How does a protein get a grip on a surface where greasy side chains, exposed backbone and positive charges all lie side by side? Each calls for different chemistry, and a nanobody has only a few loops and one framework face to supply it. That is the problem posed by our target, a surface antigen domain-containing protein from Burkholderiaceae.

Here is the target sequence: MTRHPLLRTTLLCAALLAPAAPAFAYLDTFIHGTVIGNMSQKESASLAQSVGKVLNDGTDGTMAPWTSPAQGKRKPIEGQLTPLRSKTDKGQSCRQLKMQLRRADQEDNWTGWFCKQSDGRWRSRKVADD

And here is the starting nanobody: EVQLVESGGGQVETGGSLRLSCQASGSTDSIWIMAWFRQRPGKEREFVATIGLDSGKTTYGSSVKGRFTISRDNAKSTVYLQMNSLKPEDTAVYYCYAFGEWGFSWGQGTQVTVSS

Modelled complex:
């Protein structure tokens, strides 16, 4: 009368895995149709403010949602802002941001680097490779 | 605030080429995205091309890919649109667009007419 607990290390459910492809080459800027080209000034100012907040406070890999402010009967824009990577370049804090926007059946995807300037503003500029 | 001025539009025969320019002025440091759009007769404004100010990577609308090339002179806050193998359906007003910290700005547009 004995029971040996079978230690089953059958953790082979590795049904996961993100493919190791260089996703950045395929996630680069793609504007289609185009949410950003049809934004109002109020909508674009709100987006720009949210971009700044995410660049300042967001965590790499963590998506931050954004919704456009209500403006009459305009359909809302839903956005997903994700800082992807962070590095120091030329003494500045730099971050790569992915921006995905959708309004009705229109979608935009944009990815770019931003570097924090001495006055605290974020400028889009080239960042050196590692 | 940023102001945009396009130039280089005109009339050209099918198969011809044109080069558009867009010069930005004002607080150009605040620009995050520059792009070209166009509005064909009776159609909504549609995306043509954009260039990443950080990387120089380009993205094109499907109807112009392979025929149009966007480029930028980093020193002059100017983007260009080289349009080759032009077709009558490319007839449109072409607009420069910039988005950034202030919001957005459109240029006044430049007419491109492609004749048969």
């Amino acid at each position: 009368m004995t029971r040996h607990p079978l230690l089953r290390t059958t953790l082979l459910c590795a049904a996961l895995l993100a493919p190791a492809a260089p996703a950045f080459a395929y996630l680069d800027t793609f504007i289609h149709g185009t949410v950003i080209g049809n934004m109002s000034q109020k909508e674009s100012a709100s987006l720009a403010q949210s971009v700044g907040k995410v660049l300042n406070d967001g965590t790499d890999g963590t998506m931050a949602p954004w919704t456009s402010p209500a403006q009459g009967k305009r359909k809302p824009i839903e956005g997903q802002l994700t800082p992807l990577r962070s590095k120091t370049d030329k003494g500045q804090s730099c971050r790569q941001l992915k921006m995905q926007l959708r309004r009705a059946d229109q979608e935009d995807n944009w990815t770019g680097w931003f570097c924090k300037q001495s006055d605290g503003r974020w400028r889009s500029r080239k960042v050196a490779d590692d | 605030e940023v102001q945009l001025v396009e130039s280089g539009g005109g009339q050209v025969e099918t198969g011809g080429s044109l080069r558009l320019s867009c010069q930005a002025s004002g607080s150009t440091d605040s620009i995050w995205i520059m792009a070209w759009f166009r509005q064909r007769p009776g159609k909504e404004r549609e995306f043509v091309a954009t260039i990443g100010l950080d990387s120089g990577k380009t993205t094109y609308g499907s109807s112009v890919k392979g025929r149009f090339t966007i480029s930028r002179d980093n020193a002059k806050s100017t983007v260009y649109l080289q349009m080759n193998s032009l077709k009558p359906e490319d007839t449109a007003v072409y607009y420069c667009y910039a988005f950034g910290e202030w919001g957005f700005s459109w240029g006044q547009g430049t007419q491109v007419t492609v004749s048969s």

Residues are numbered sequentially along each chain, with no antibody numbering scheme. Nothing here is measured: the structures are predicted, and each swap is judged by how a model rates the resulting interface.

At the start, the binder's Trp32, in CDR1, lies against the target's Ala48, Val51 and Phe114 and hydrogen-bonds to the backbone of Trp122. CDR2 meets the target's strands, CDR3 reaches a helix and the loop before it, and framework aromatics rest near the target's Gly37. Each design makes one swap in the best design so far.

We begin in CDR2 with Gly56→Asp, where the glycine has no consistent contact with the target. This design is predicted to bind more tightly, and Asp56 stays. The aspartate makes no consistent contact either, so contacts don't explain the gain, though a negative charge may suit the neighborhood of the target's Lys126.

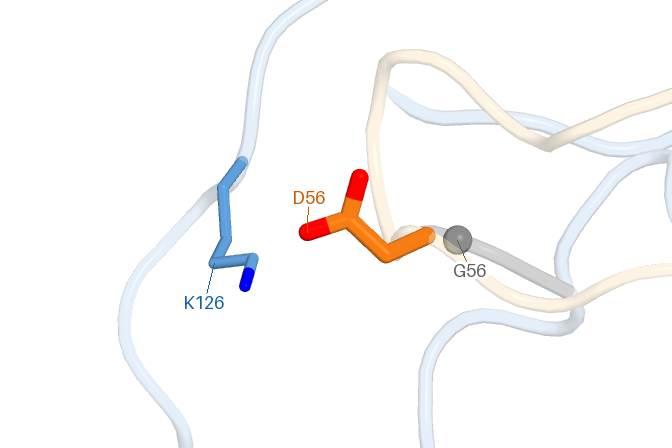
Gly56→Asp near the target's Lys126, with the old side chain in gray, the new one in orange and target residues in blue. Only one of the repeated predictions is pictured each time, with dashes for its possible hydrogen bonds; the text follows the consensus of the predictions, so the two can differ.

Next door, Ser55→Val replaces another residue with no regular partner. Computed binding goes down. The valine only grazes the target's Lys126, and the binder shifts. Perhaps this loop position prefers something small and polar.

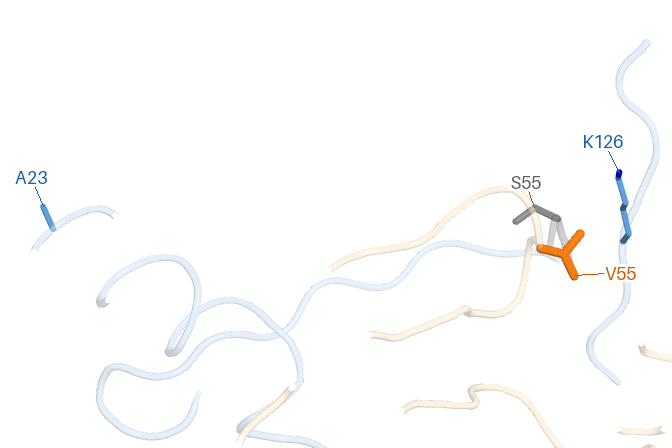
Ser55→Val, with the target's Ala23 and Lys126.

Still in CDR2, Lys57→Val removes a lysine that has no lasting hold on the target. The design scores far below the best design so far. Valine just brushes the target's Thr111, and again the binder moves. The contacts say little, but a branched side chain might distort the loop.

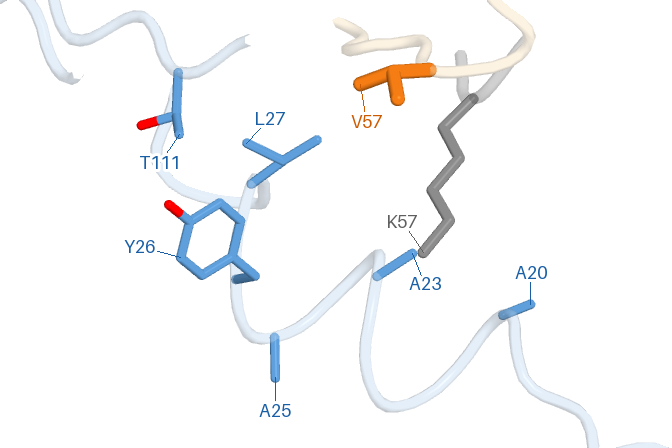
Lys57→Val, with the target's Ala20, Ala23, Ala25, Tyr26, Leu27 and Thr111.

Now to CDR3 and Phe99→Gly. The ring sits against the target's Ile36, Ser44 and Leu47. The modelled interface deteriorates sharply, and the binder can no longer be placed with confidence. Stripping away the side chain probably leaves that largely hydrophobic patch uncovered.

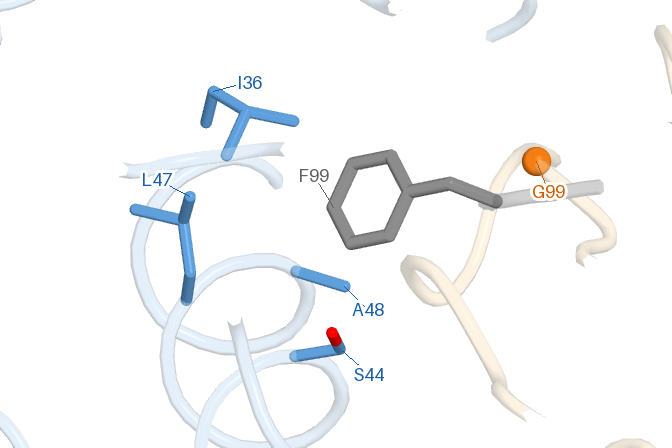
Phe99→Gly, with the target's Ile36, Ser44, Leu47 and Ala48.

Thr59→Ser trims a methyl group at the end of CDR2. The threonine touched the target's Thr29 and Phe30 at the start, but has no steady partner in the best design so far. Computed binding is about the same, so threonine remains. Serine skims the target's Ile31 and His32, and the methyl seems to matter little.

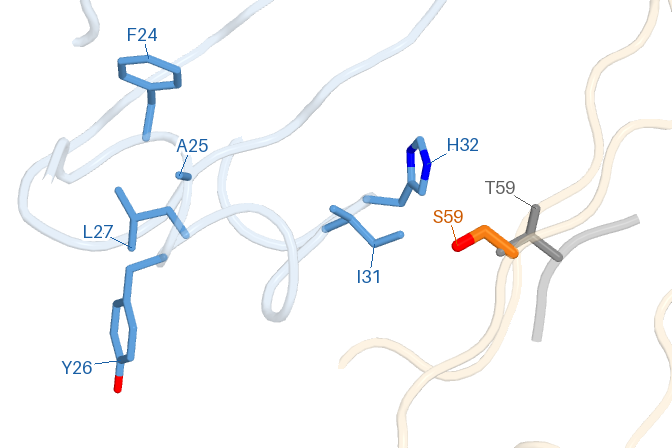
Thr59→Ser, with the target's Phe24, Ala25, Tyr26, Leu27, Ile31 and His32.

With Gly52→Asn, a side chain appears at a CDR2 position that has no regular target contact. The design is predicted to bind better, and we carry Asn52 forward. It hydrogen-bonds to the backbone of the target's Thr111, and as the binder resettles, its Tyr97 meets Gly37 and its Phe99 reaches Met39. An amide suits exposed strand backbone, and that bond plausibly steadies the whole arrangement.

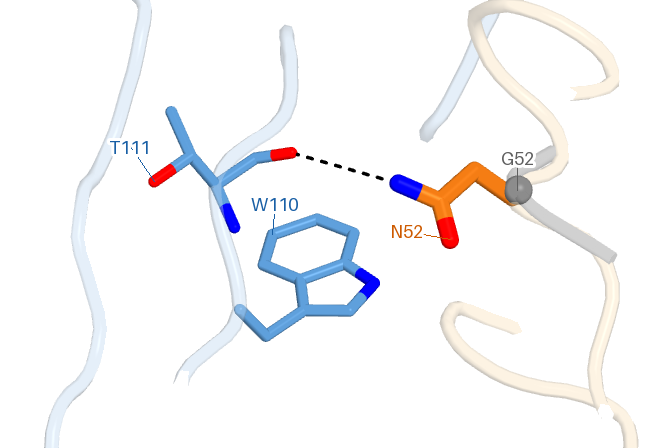
Gly52→Asn, with the target's Trp110 and Thr111 and the old binder overlaid on the new pose.

Nearby is Asp54→Gln. The aspartate lies against the target's Gly112, Trp113 and Arg125 and hydrogen-bonds to the Trp113 backbone. This design is predicted to bind much more weakly. Glutamine keeps that bond and adds one to Ser124, but no longer nestles against Trp113, and the binder's Trp32 loses its bond to Trp122. A short, negative side chain probably fits better beside Arg125. Notice that an extra hydrogen bond guarantees nothing.

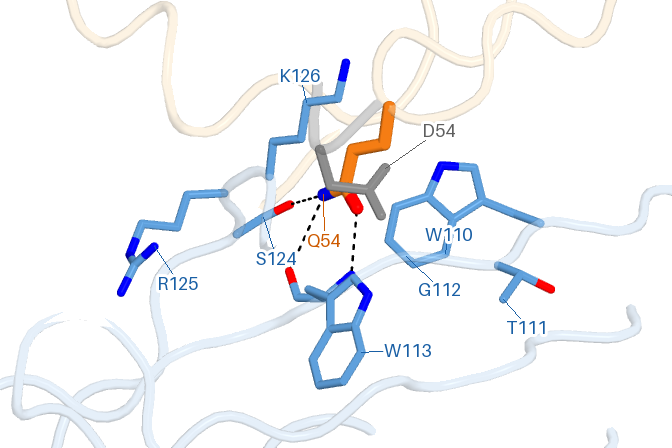
Asp54→Gln, with the target's Trp110, Thr111, Gly112, Trp113, Ser124, Arg125 and Lys126.

In CDR1, Ile31→Ser shrinks a binder residue that only grazes the target's Ser124. Computed binding goes down steeply. Serine makes the same faint contact, yet the binder shifts and its Tyr97 leaves Gly37. Direct contacts can't account for this; the isoleucine may support its own loop.

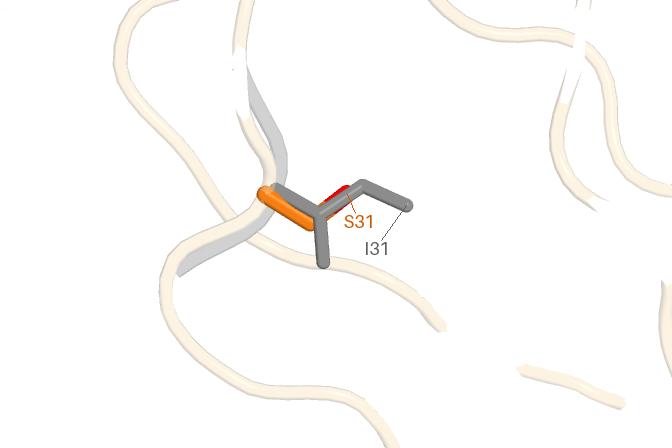
Ile31→Ser in the binder, with no target residue near enough to draw.

Back in CDR3, Gly103→His adds a ring where glycine lightly touches the target's Gln41, Ser44 and Ala45. The design is predicted to bind far worse, and the model settles on no reliable placement. There may simply be no room against the helix.

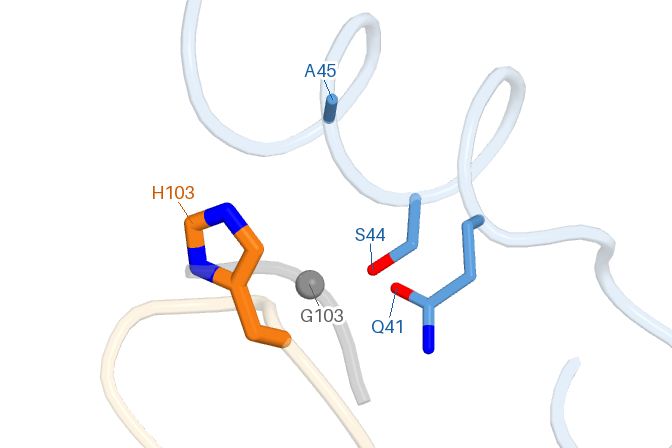
Gly103→His, with the target's Gln41, Ser44 and Ala45.

Phe99→Leu keeps a hydrophobic side chain where the ring now touches the target's Ile36, Met39, Ser44 and Leu47. It scores far below the best design so far. Leucine retains only Ile36, the binder moves, and its Trp32 loses the bond to Trp122. Taken with the glycine result, this suggests the patch needs the reach and breadth of the ring.

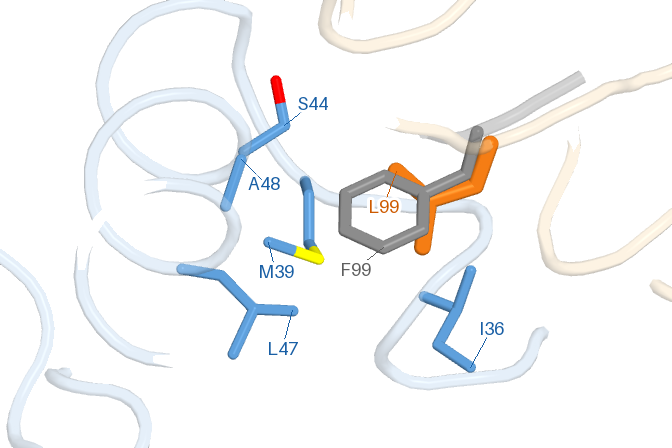
Phe99→Leu, with the target's Ile36, Met39, Ser44, Leu47 and Ala48.

Ile31→His revisits the binder's isoleucine, with its faint touch on the target's Ser124. The modelled interface deteriorates badly. Histidine also just brushes Ser124, but the binder shifts, parting its Trp32 from Ala48, Tyr97 from Gly37 and Phe99 from Met39. Both a small and a bulky polar residue cost a lot here, consistent with a hydrophobic side chain bracing CDR1.

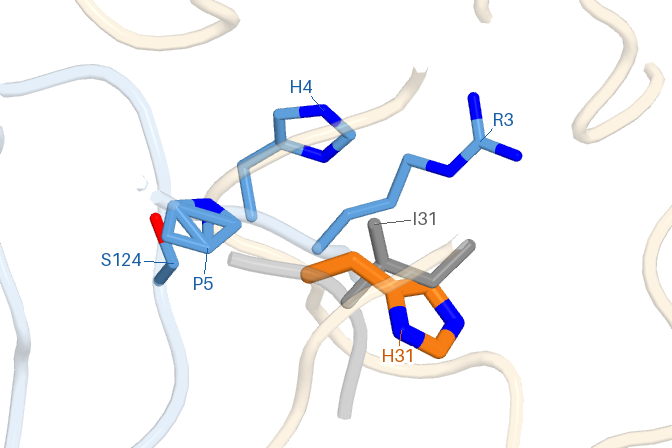
Ile31→His in the binder, with the target's Arg3, His4, Pro5 and Ser124.

Asn52→Ile exchanges the amide bonded to the target's Thr111 backbone for a hydrocarbon. Computed binding goes down. Isoleucine does find the target's Ile31 and Trp110, but the binder moves, its Trp32 loses the bond to Trp122, and its Asp54 slips off Trp113. Since asparagine outscores both glycine and isoleucine, the hydrogen bond probably matters more than filling space.

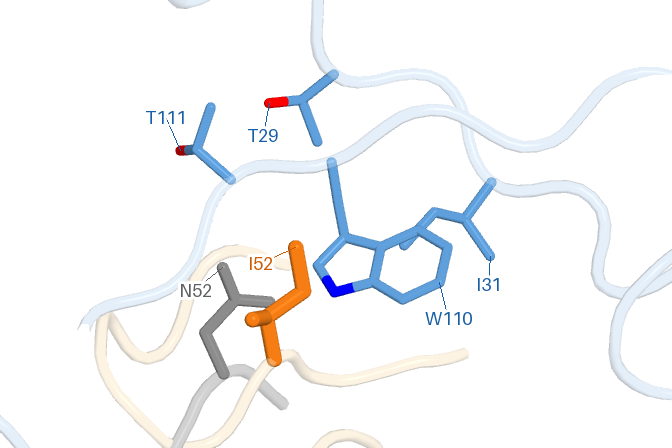
Asn52→Ile, with the target's Thr29, Ile31, Trp110 and Thr111.

In CDR1, Asp29→Trp replaces a residue that forms a salt bridge with the target's Arg123. The design is predicted to bind much more weakly. Tryptophan leans on Arg121 instead and the binder shifts. Its Asn52 trades the Thr111 bond for one to Trp110, and its Trp32 lets go of the Trp122 backbone. The lost charge pair, the added bulk, or both could be responsible.

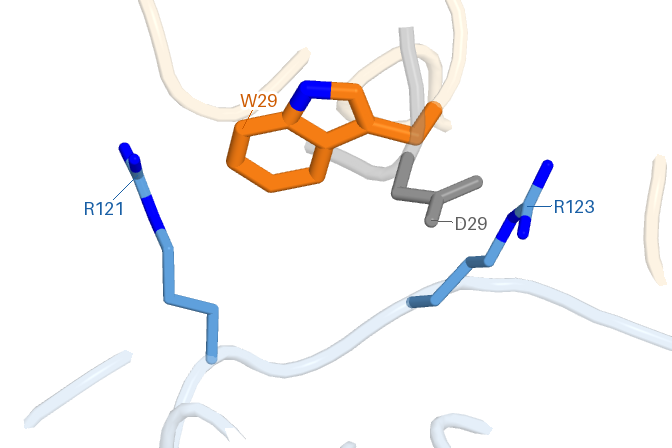
Asp29→Trp, with the target's Arg121 and Arg123.

Gly103→Val puts a smaller side chain than histidine where glycine skims the target's Gln41, Ser44 and Ala45. This design scores far below the best design so far. The binder adopts a different orientation, with valine just reaching Ala48. Both replacements suggest that glycine's small size, or its backbone freedom, lets CDR3 lie close to the helix.

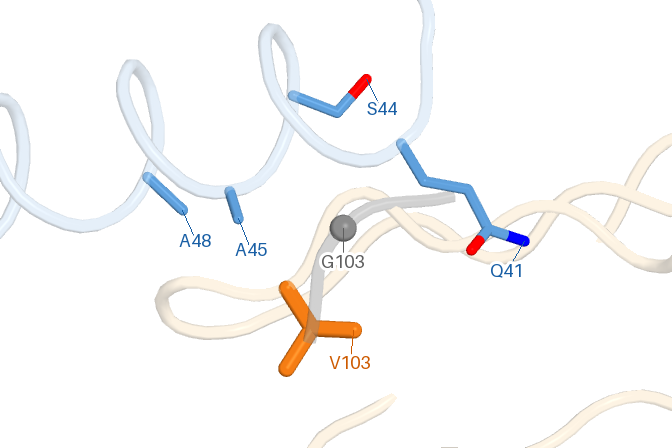
Gly103→Val, with the target's Gln41, Ser44, Ala45 and Ala48.

One position along is Phe104→Gln. The ring lies across the target's Met39, Ser40, Gln41 and Ser44, and its backbone hydrogen-bonds to Gln41. The modelled interface improves, and we keep Gln104. Glutamine still touches Met39 and Ser44, its side chain bonds to the Met39 backbone, and its own backbone now bonds to Ser44. Some contacts go, including the salt bridge from the binder's Glu101 to Arg121. The mostly polar start of this helix appears to favor an amide over a ring.

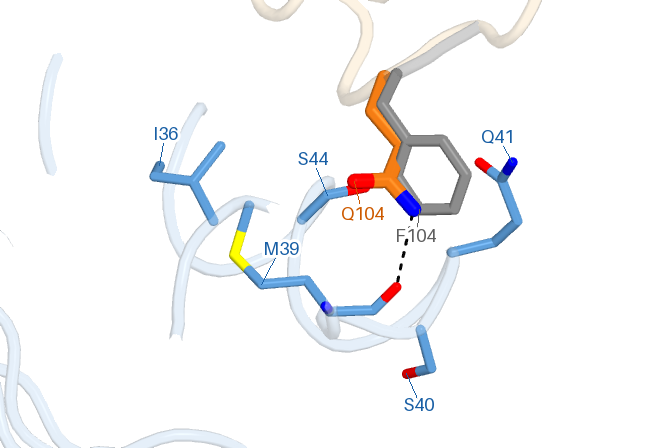
Phe104→Gln, with the target's Ile36, Met39, Ser40, Gln41 and Ser44.

Thr59→Asn returns to the threonine, which now rests on the target's Phe30. Computed binding holds level, and threonine stays. Asparagine only brushes the target's Thr29 and Ile31. As with serine, this position seems tolerant of small polar residues.

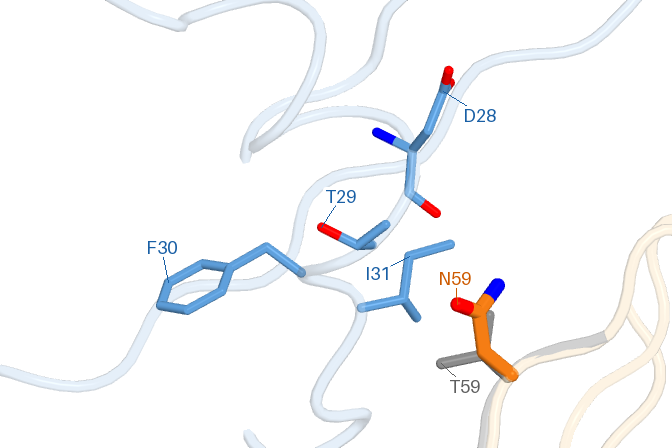
Thr59→Asn, with the target's Asp28, Thr29, Phe30 and Ile31.

The best design overall therefore carries Gly52→Asn/Gly56→Asp/Phe104→Gln. It is predicted to bind far better than the start, and its interface is modelled with confidence. Here Asp56 does form a salt bridge with the target's Lys126, although the binder's Arg72 brings a like charge close to that lysine.

Its sequence is: EVQLVESGGGQVETGGSLRLSCQASGSTDSIWIMAWFRQRPGKEREFVATINLDSDKTTYGSSVKGRFTISRDNAKSTVYLQMNSLKPEDTAVYYCYAFGEWGQSWGQGTQVTVSS

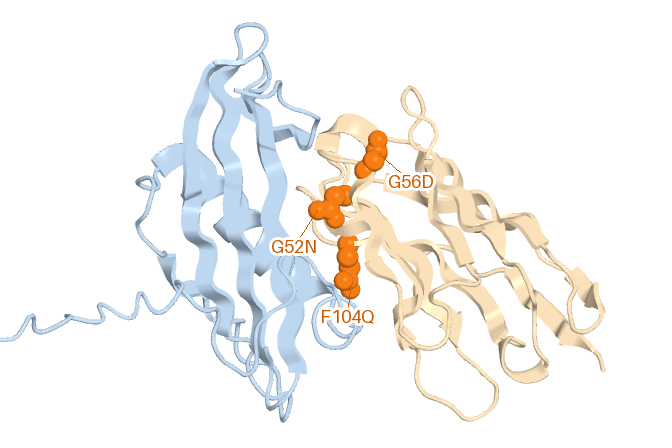
The final complex, with the target in pale blue, the binder in pale orange and the side chains that differ from the start as orange spheres.

So what does this target want? The predictions favor a broad aromatic at binder position 99, covering the target's Met39, Ser44 and Leu47. Trp32, never swapped, supplies a second hydrophobic contact, and its bond to Trp122 is missing in several lower-scoring designs. They favor amides at 52 and 104, bonding to the backbone of the target's Thr111 and Met39, and aspartates at 29, 54 and 56, facing Arg123, Arg125 and Lys126. Binder position 59 accepts threonine, serine or asparagine.

They disfavor a side chain at 103, a polar replacement for the binder's Ile31, and branched hydrocarbons at 52, 55 or 57. Several of those positions hardly touch the target, so a residue with few contacts is not necessarily free to change.